The most distinctive residue of this site is a glutamate on a helix near the end of the target's chain. It offers a negative charge beside a largely greasy surface, so a binder must satisfy both. The target is the MTH938/NDUFAF3 family protein from Candidatus Legionella polyplacis, and the binder is a 72-residue minibinder. All structures and outcomes here are computed, not measured: they are likely, but unverified, predictions from a structural model.

Target sequence: MHINLEYCQKHSIQSYGSNFIKINSVIYKKSLIVNNNTIISNWKVKSIYDINKNNIKPLILHKANIILIGSNNIQISYLNKLKKFFTKKTAIECMSISSACKVFNILLCENRYVSIGIIL

Starting binder sequence: MTEEERQEKIRKKVEEVVSVLEKEGYNEVAKEFKEAFKSAGPTSIALIEAFLRIYKKLDRSVKRKLIKIIFN

The two are predicted to dock like this:
């Protein structure tokens, strides 16, 4: 079973489940980065603790002002550590995969520049 | 930015969201939004989660106003 989301843009997330994300009828079972223009399906991150200065670059190089991290294991203290990799003009938010997908689609539908890292 | 400054920025955003909702005639939605936010404390995540609870109840022009407040 998967939960379908409102679909209105090229990279809108169509659905998600416990271990997958569906975009453009393709199912992704490994961590990925998605933005308005790009899908990076080989993001080698299995937990928020795997994020470092090197593998965070695809999230920030798109120059989105809003960065979302979807994870079912949220650690607030580590999230604060990650914020040092972003400028003060960039909002970074970490939340459940469910909430992150919903926010991502909402922002895409409003033509906002947004980047999401989904940890599966 | 200090944690106190961050919390105050979030509280001001909540006030702005409620003001817009009430001005647009969404008084019951404004109450629901306030209740959802109150239970979680003054964080960005709490603000976003409260918005997600009410998002589908709003017409598009109001959604756009709230998105500008929340993500500005």
């Amino acid at each position: 079973m998967h939960i379908n989301l409102e679909y209105c843009q090229k990279h809108s997330i169509q659905s998600y489940g416990s271990n997958f994300i569906k975009i453009n009828s393709v199912i992704y079972k490994k961590s990925l980065i998605v933005n308005n223009n790009t899908i990076i399906s080989n993001w080698k991150v299995k937990s928020i603790y795997d994020i470092n200065k090197n593998n965070i670059k695809p999230l920030i190089l798109h120059k989105a002002n809003i960065i979302l991290i979807g994870s079912n294991n949220i650690q607030i203290s580590y999230l604060n550590k990650l914020k040092k990799f972003f400028t003060k003009k960039t909002a970074i938010e970490c939340m459940s995969i469910s909430s992150a997908c919903k926010v991502f689609n909402i922002l895409l539908c409003e033509n906002r520049y947004v980047s999401i890292g989904i940890i599966l | 930015m200090t944690e106190e400054e961050r919390q105050e920025k979030i509280r001001k955003k909540v006030e702005e969201v409620v003001s817009v909702l009430e001005k647009e005639g969404y008084n019951e939605v404004a109450k629901e939004f306030k209740e959802a936010f109150k239970s979680a404390g003054p964080t960005s995540i709490a603000l976003i989660e409260a918005f997600l609870r009410i998002y589908k109840k709003l017409d598009r022009s109001v959604k756009r106003k709230l998105i500008k407040i929340i993500f500005n």

The glutamate is the target's Glu110. In the starting model, binder residues Arg60 and Arg64, on helix 4, both formed salt bridges with it. On binder helix 3, Tyr55 packed on target Ile106, Leu52 on Ser99, Lys102 and Val103, and Ile48 on Glu93 and Met95, while Glu49 hydrogen-bonded to Ser99. Phe71, on helix 4, packed on target Ile66, Val103 and Leu107. Arg6, on helix 1, sat near target Lys83, a like charge. This design was the first baseline.

## Trial 1: Tyr55 and Arg64

The variant with leucine in place of Tyr55 and tyrosine in place of Arg64 was predicted to bind the target far less tightly than the baseline, which was kept. Tyr55 had packed on target Ile106 and Arg64 had paired with Glu110. The model could not place the variant reliably, so its new contacts are unknown. Tyrosine carries no positive charge to offer Glu110, which may have contributed, but the two mutations cannot be separated.

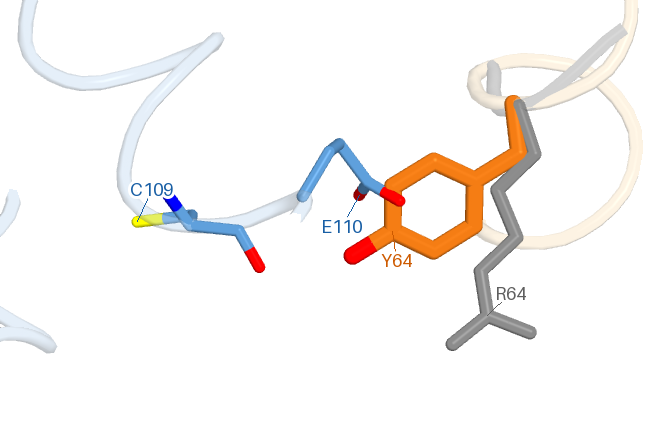
Tyrosine in place of Arg64, laid onto the earlier design's pose, with the old side chain in gray, the new one in orange and target residues Cys109 and Glu110 in blue. Throughout, dashed lines are the polar contacts of just the one model drawn; the discussion ignores those that don't recur across predictions.

## Trial 2: Ile48 and Arg60

Relative to the baseline, glutamate in place of Ile48 with lysine in place of Arg60 was predicted to bind far less well, and the baseline stood. Ile48 had packed on target Glu93 and Met95; Arg60 had paired with Glu110. No dependable pose was obtained for the variant. A plausible reason is that Glu48 would bring a negative charge towards Glu93, where a greasy side chain had been.

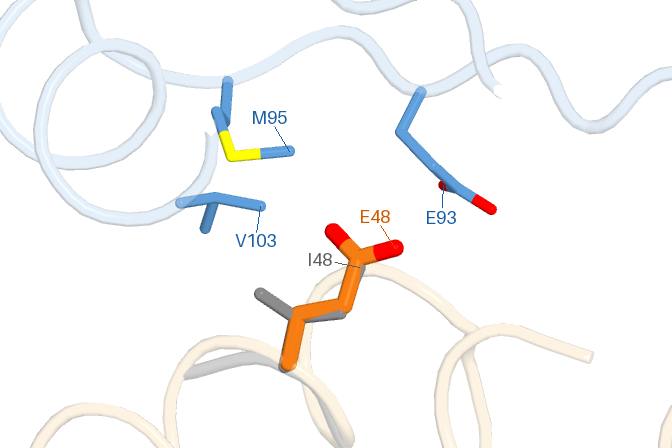
Glutamate in place of Ile48, laid onto the earlier design's pose, near target residues Glu93, Met95 and Val103.

## Trial 3: Arg60 and Arg64

Under the variant with lysine in place of Arg60 and proline in place of Arg64, interaction with the target was expected to be about the same, and the baseline was retained. Both arginines had formed salt bridges with target Glu110. Lys60 made no steady contact, and Pro64 only grazed Glu110. The contacts do not explain why losing both charge pairs appeared to cost so little.

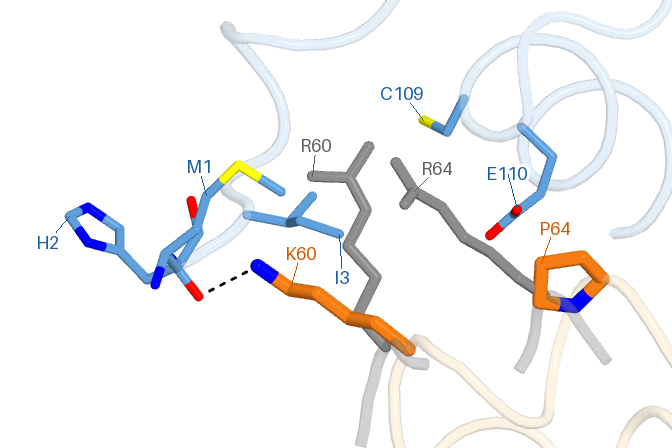
Lysine in place of Arg60 and proline in place of Arg64, with target residues Met1, His2, Ile3, Cys109 and Glu110.

## Trial 4: Ile48 and Arg60

Valine in place of Ile48 with threonine in place of Arg60 was predicted to make binding much weaker, so the baseline did not change. Val48 still packed on target Met95 but lost Glu93. Thr60 made only marginal contact with Glu110, where Arg60 had held a salt bridge, and the unchanged Phe71 lost its packing on Leu107. The smaller valine and the uncharged threonine probably both offered less to the target, though their shares are unknown.

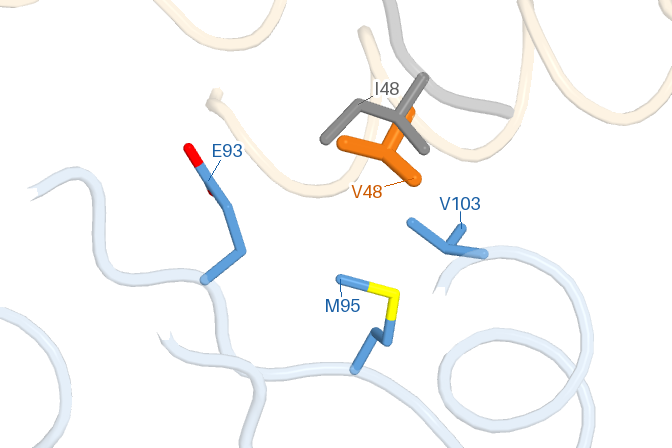
Valine in place of Ile48, with target residues Glu93, Met95 and Val103.

## Trial 5: Ser44 and Leu52

The variant with threonine in place of both Ser44 and Leu52 was predicted to bind the target less tightly than the baseline, which was kept. Ser44, on helix 3, had made only slight contact with target Glu93; Thr44 packed on it. Leu52 had packed on Ser99, Lys102 and Val103, whereas Thr52 kept only faint contact with Val103 and Ile106. Arg64 also lost its salt bridge with Glu110. The smaller, more polar Thr52 probably filled the greasy surface less well.

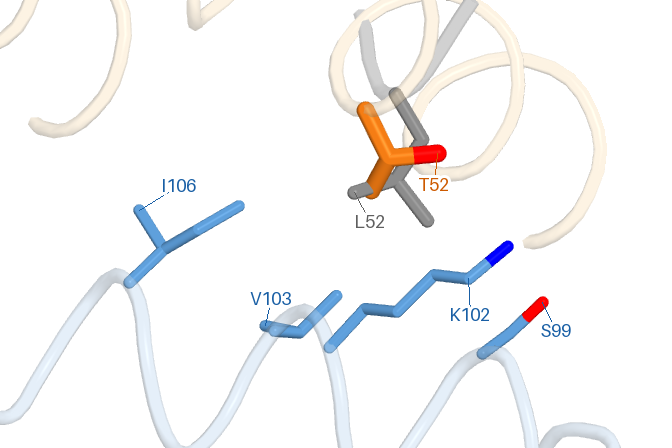
Threonine in place of Leu52, with target residues Ser99, Lys102, Val103 and Ile106.

## Trial 6: Phe51 and Arg64

Relative to the baseline, tyrosine in place of Phe51 with methionine in place of Arg64 was expected to bind much more weakly, and the baseline remained. Phe51, on helix 3, had lightly touched target Ile106, and Arg64 had paired with Glu110. The variant's pose was too uncertain to read. Methionine cannot supply a positive charge for Glu110, one possible reason, but the added hydroxyl at position 51 was not tested separately.

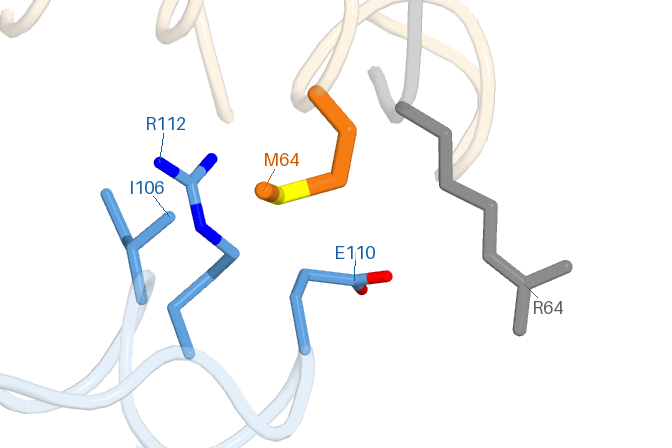
Methionine in place of Arg64, with target residues Ile106, Glu110 and Arg112.

## Trial 7: Tyr55 and Phe71

Under the variant with histidine in place of Tyr55 and isoleucine in place of Phe71, interaction with the target was expected to be strongly disfavoured; the baseline stood. Tyr55 had packed on target Ile106, and Phe71 on Ile66, Val103 and Leu107. The model gave no trustworthy placement for the replacements. Both are smaller than the residues they replaced, so lost greasy contact is a reasonable guess.

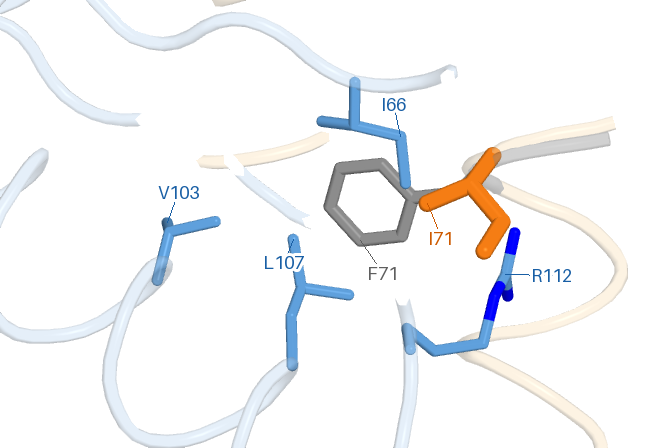
Isoleucine in place of Phe71, laid onto the earlier design's pose, near target residues Ile66, Val103, Leu107 and Arg112.

## Trial 8: Ile10 and Arg60

Valine in place of Ile10 with lysine in place of Arg60 was predicted to make binding stronger, and this variant became the new baseline. Residue 10, on helix 1, had no steady target contact before or after. Lys60 lost the salt bridge with target Glu110, while Arg64 gained packing on that same residue. Perhaps one arginine could use Glu110 more fully without the other, but the contacts do not settle which mutation helped.

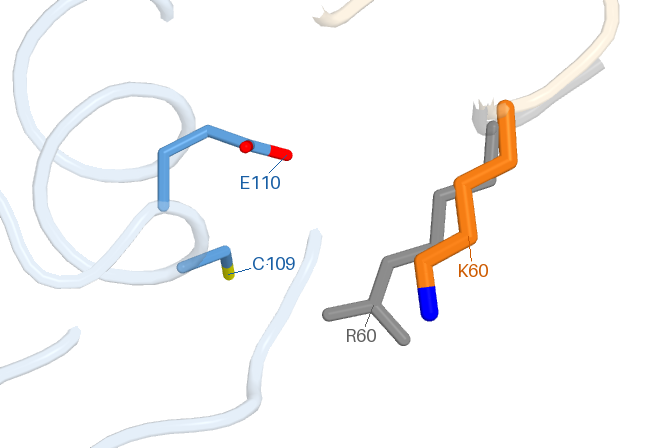
Lysine in place of Arg60, with target residues Cys109 and Glu110.

## Trial 9: Phe51 and Tyr55

The variant with alanine in place of Phe51 and tryptophan in place of Tyr55 was predicted to bind the target less tightly than the baseline, which still carried Val10 and Lys60. Trp55 kept the packing on target Ile106, but Ala51 lost the slight contact that Phe51 had made there. The much smaller alanine may have left Ile106 less covered, although an effect of the bulkier tryptophan cannot be excluded.

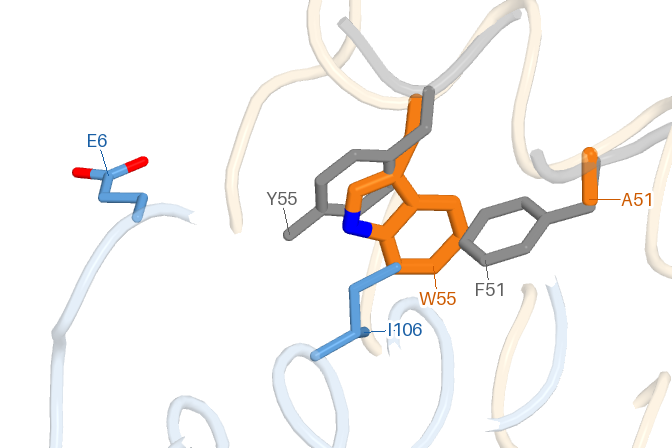
Tryptophan in place of Tyr55 and alanine in place of Phe51, with target residues Glu6 and Ile106.

## Trial 10: Leu52 and Arg64

Relative to the baseline, isoleucine in place of Leu52 with lysine in place of Arg64 was predicted to bind less well, and the baseline was unchanged. Ile52 kept the packing on target Ser99, Lys102 and Val103, and Ile48 gained contact with Val103. Lys64, however, lost both the packing and the salt bridge that Arg64 had made with Glu110. That is the clearest loss, but it may not be the whole reason, since proline at position 64 had seemed nearly neutral in trial 3.

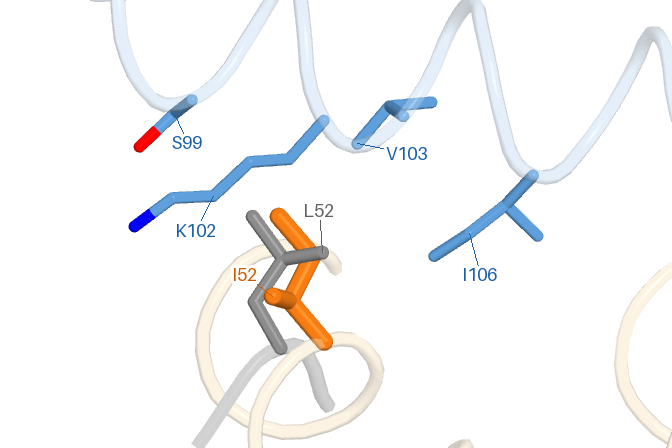
Isoleucine in place of Leu52, with target residues Ser99, Lys102, Val103 and Ile106.

## Trial 11: Phe37 and Lys68

Under the variant with methionine in place of Phe37 and aspartate in place of Lys68, interaction with the target was expected to be favoured, and it became the new baseline. Residue 37, on helix 2, made no steady contact either way. Lys68, on helix 4, had made none, but Asp68 formed a salt bridge with target Arg112. Lys60 now paired with Glu110, Arg64 lost its packing there, and Ile67 shifted from Ile106 to Leu107. Placing a negative charge by Arg112 is the likeliest reason, though Met37 came with it.

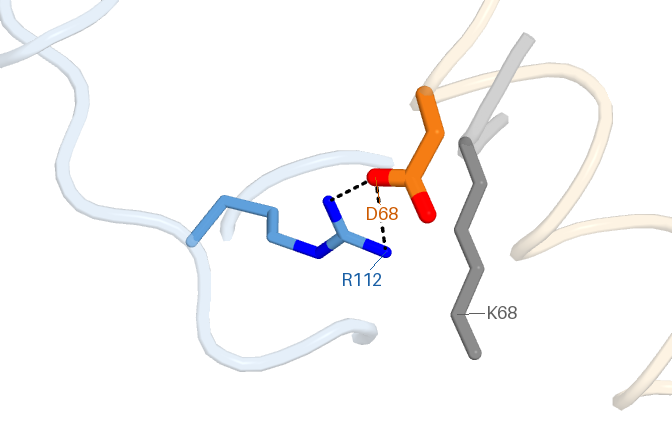
Aspartate in place of Lys68, with target residue Arg112.

## Trial 12: Glu4 and Ser44

Lysine in place of Glu4 with glutamine in place of Ser44 was predicted to make binding no different, to within a small margin, and the baseline was kept. Residue 4, on helix 1, had no steady contact before or after. Gln44 packed on target Glu93 and hydrogen-bonded to it, where Ser44 had made only slight contact. The contacts do not show why this apparent gain brought no predicted benefit.

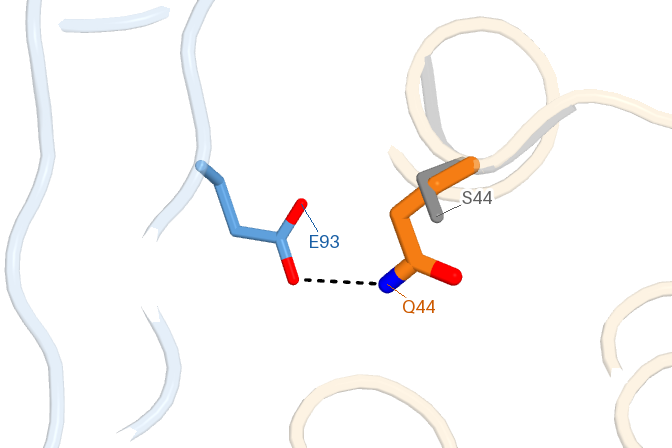
Glutamine in place of Ser44, with target residue Glu93.

## Trial 13: Ser44 and Ile70

The variant with glutamine in place of Ser44 and valine in place of Ile70 was predicted to bind the target less tightly than the baseline, which stood. Gln44 again packed on target Glu93, this time without the hydrogen bond. Residue 70, on helix 4, made no steady contact in either form. As Gln44 had been roughly neutral alongside Lys4 in trial 12, Val70 may be the costlier mutation, but no contact explains how.

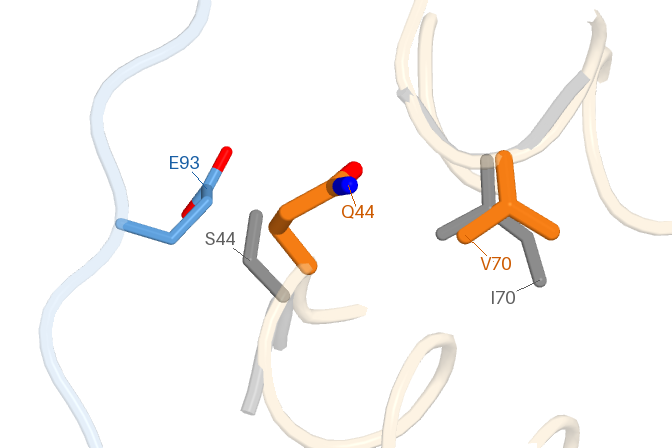
The variant with glutamine in place of Ser44 and valine in place of Ile70, shown near target residue Glu93.

## Trial 14: Ile45 and Asp68

Relative to the baseline, aspartate in place of Ile45 with phenylalanine in place of Asp68 was expected to bind far less tightly, and the baseline remained. Ile45, on helix 3, had packed on target Ile76; Asp45 only brushed Cys94 and Met95. Phe68 lost the salt bridge with Arg112, and Lys60 lost its own with Glu110. A charge in a greasy spot and a greasy ring in place of a useful charge are both plausible causes.

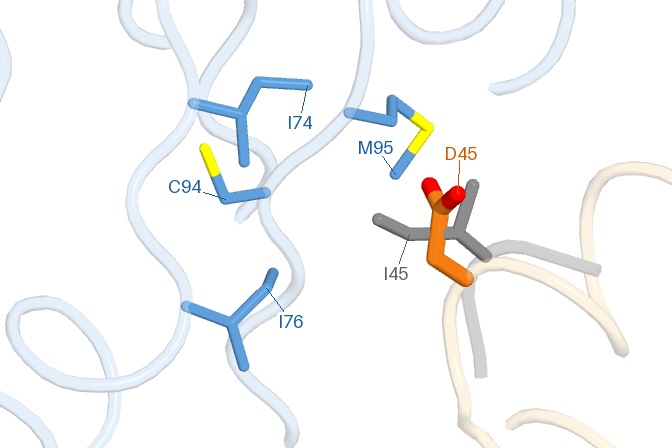
Aspartate in place of Ile45, with target residues Ile74, Ile76, Cys94 and Met95.

## Trial 15: Ser44 and Ile45

Under the variant with asparagine in place of Ser44 and tyrosine in place of Ile45, interaction with the target was expected to be disfavoured, so the baseline was retained. Asn44 packed on target Glu93, but Tyr45 gave up Ile76 for Met95. Arg6 also came close to Lys83, a like charge. The larger tyrosine probably did not fit where isoleucine had.

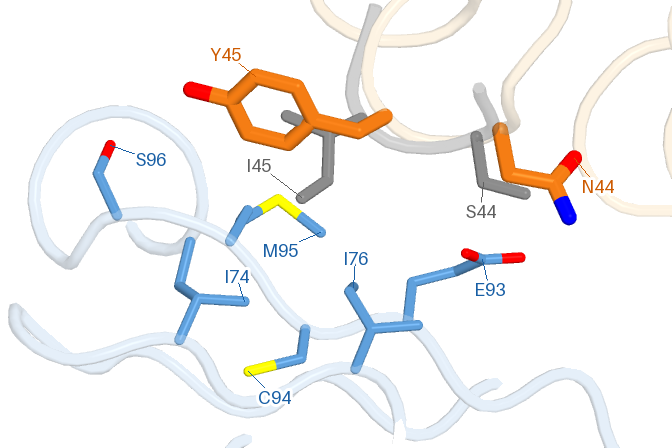
Tyrosine in place of Ile45 and asparagine in place of Ser44, with target residues Ile74, Ile76, Glu93, Cys94, Met95 and Ser96.

## Trial 16: Arg6 and Ile48

Methionine in place of Arg6 with valine in place of Ile48 was predicted to make binding weaker, and the baseline did not change. Arg6 had packed on target Asn80; Met6 made only fleeting contact with Asn80 and Lys83. Val48 kept Met95 but lost Glu93, as in trial 4. The shorter valine probably reached less of the surface, though Met6 may share the blame.

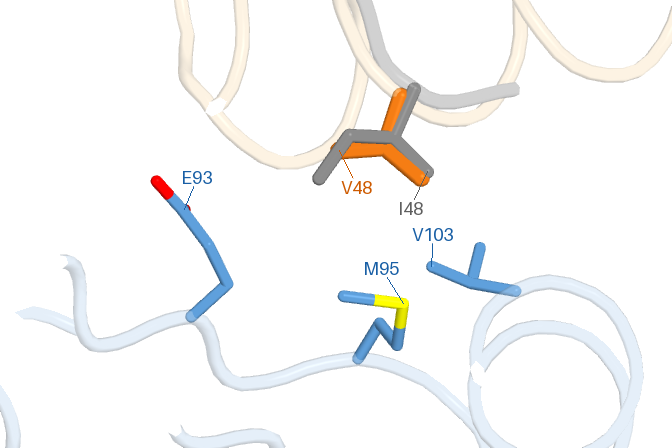
Valine in place of Ile48, with target residues Glu93, Met95 and Val103.

## Trial 17: Ile67 and Phe71

The variant with aspartate in place of Ile67 and methionine in place of Phe71 was predicted to bind the target far less tightly than the baseline, which was kept. Ile67, on helix 4, had packed on target Leu107, Glu110 and Arg112, and Phe71 on Ile66, Glu93, Val103 and Leu107. The variant could not be placed with confidence. Asp67 would set a charge against greasy Leu107, and Met71 lacks an aromatic ring; either could have hurt.

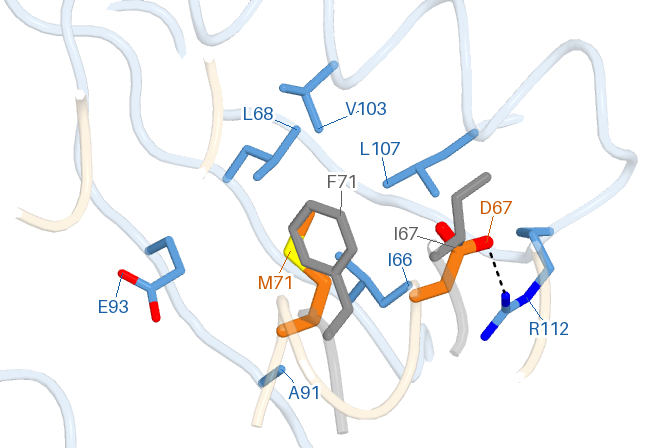
Methionine in place of Phe71 and aspartate in place of Ile67, with target residues Ile66, Leu68, Ala91, Glu93, Val103, Leu107 and Arg112.

## The final design

The best design overall was the variant from trial 11, carrying Val10, Met37, Lys60 and Asp68. It was predicted to bind far better than the starting design, with a confidently modelled interface.

Final binder sequence: MTEEERQEKVRKKVEEVVSVLEKEGYNEVAKEFKEAMKSAGPTSIALIEAFLRIYKKLDKSVKRKLIDIIFN

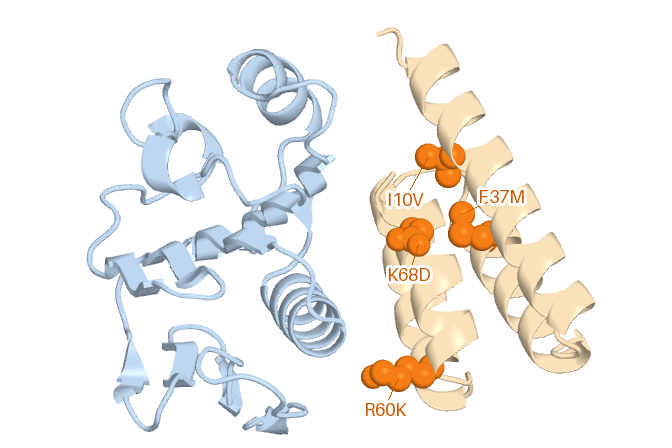
The whole final complex, with the target in pale blue, the binder in pale orange and the side chains that differ from the start, Val10, Met37, Lys60 and Asp68, as orange spheres.

## What this target wants from a binder

The predictions favor a greasy core from binder helices 3 and 4, framed by matched charges. Position 48 favors isoleucine against target Glu93 and Met95; variants with valine or glutamate there all fell behind. Position 52 favors leucine, position 55 tyrosine and position 71 phenylalanine, covering the surface from Ile66 to Ile106 and Leu107. Position 45 favors isoleucine near Ile76, and position 67 appears to favor a greasy residue. Every one of these mutations was tried alongside another, so the preferences are likely rather than isolated.

Around the core, charge should complement charge. Lysine at position 60 and arginine at 64 suit Glu110, although the neutral result with Pro64 leaves the need for Arg64 in doubt. Aspartate at 68 suits Arg112. More contact with Glu93 from position 44 brought no predicted gain. What the predictions most clearly advise against is placing an acid in the greasy core or trimming its large side chains.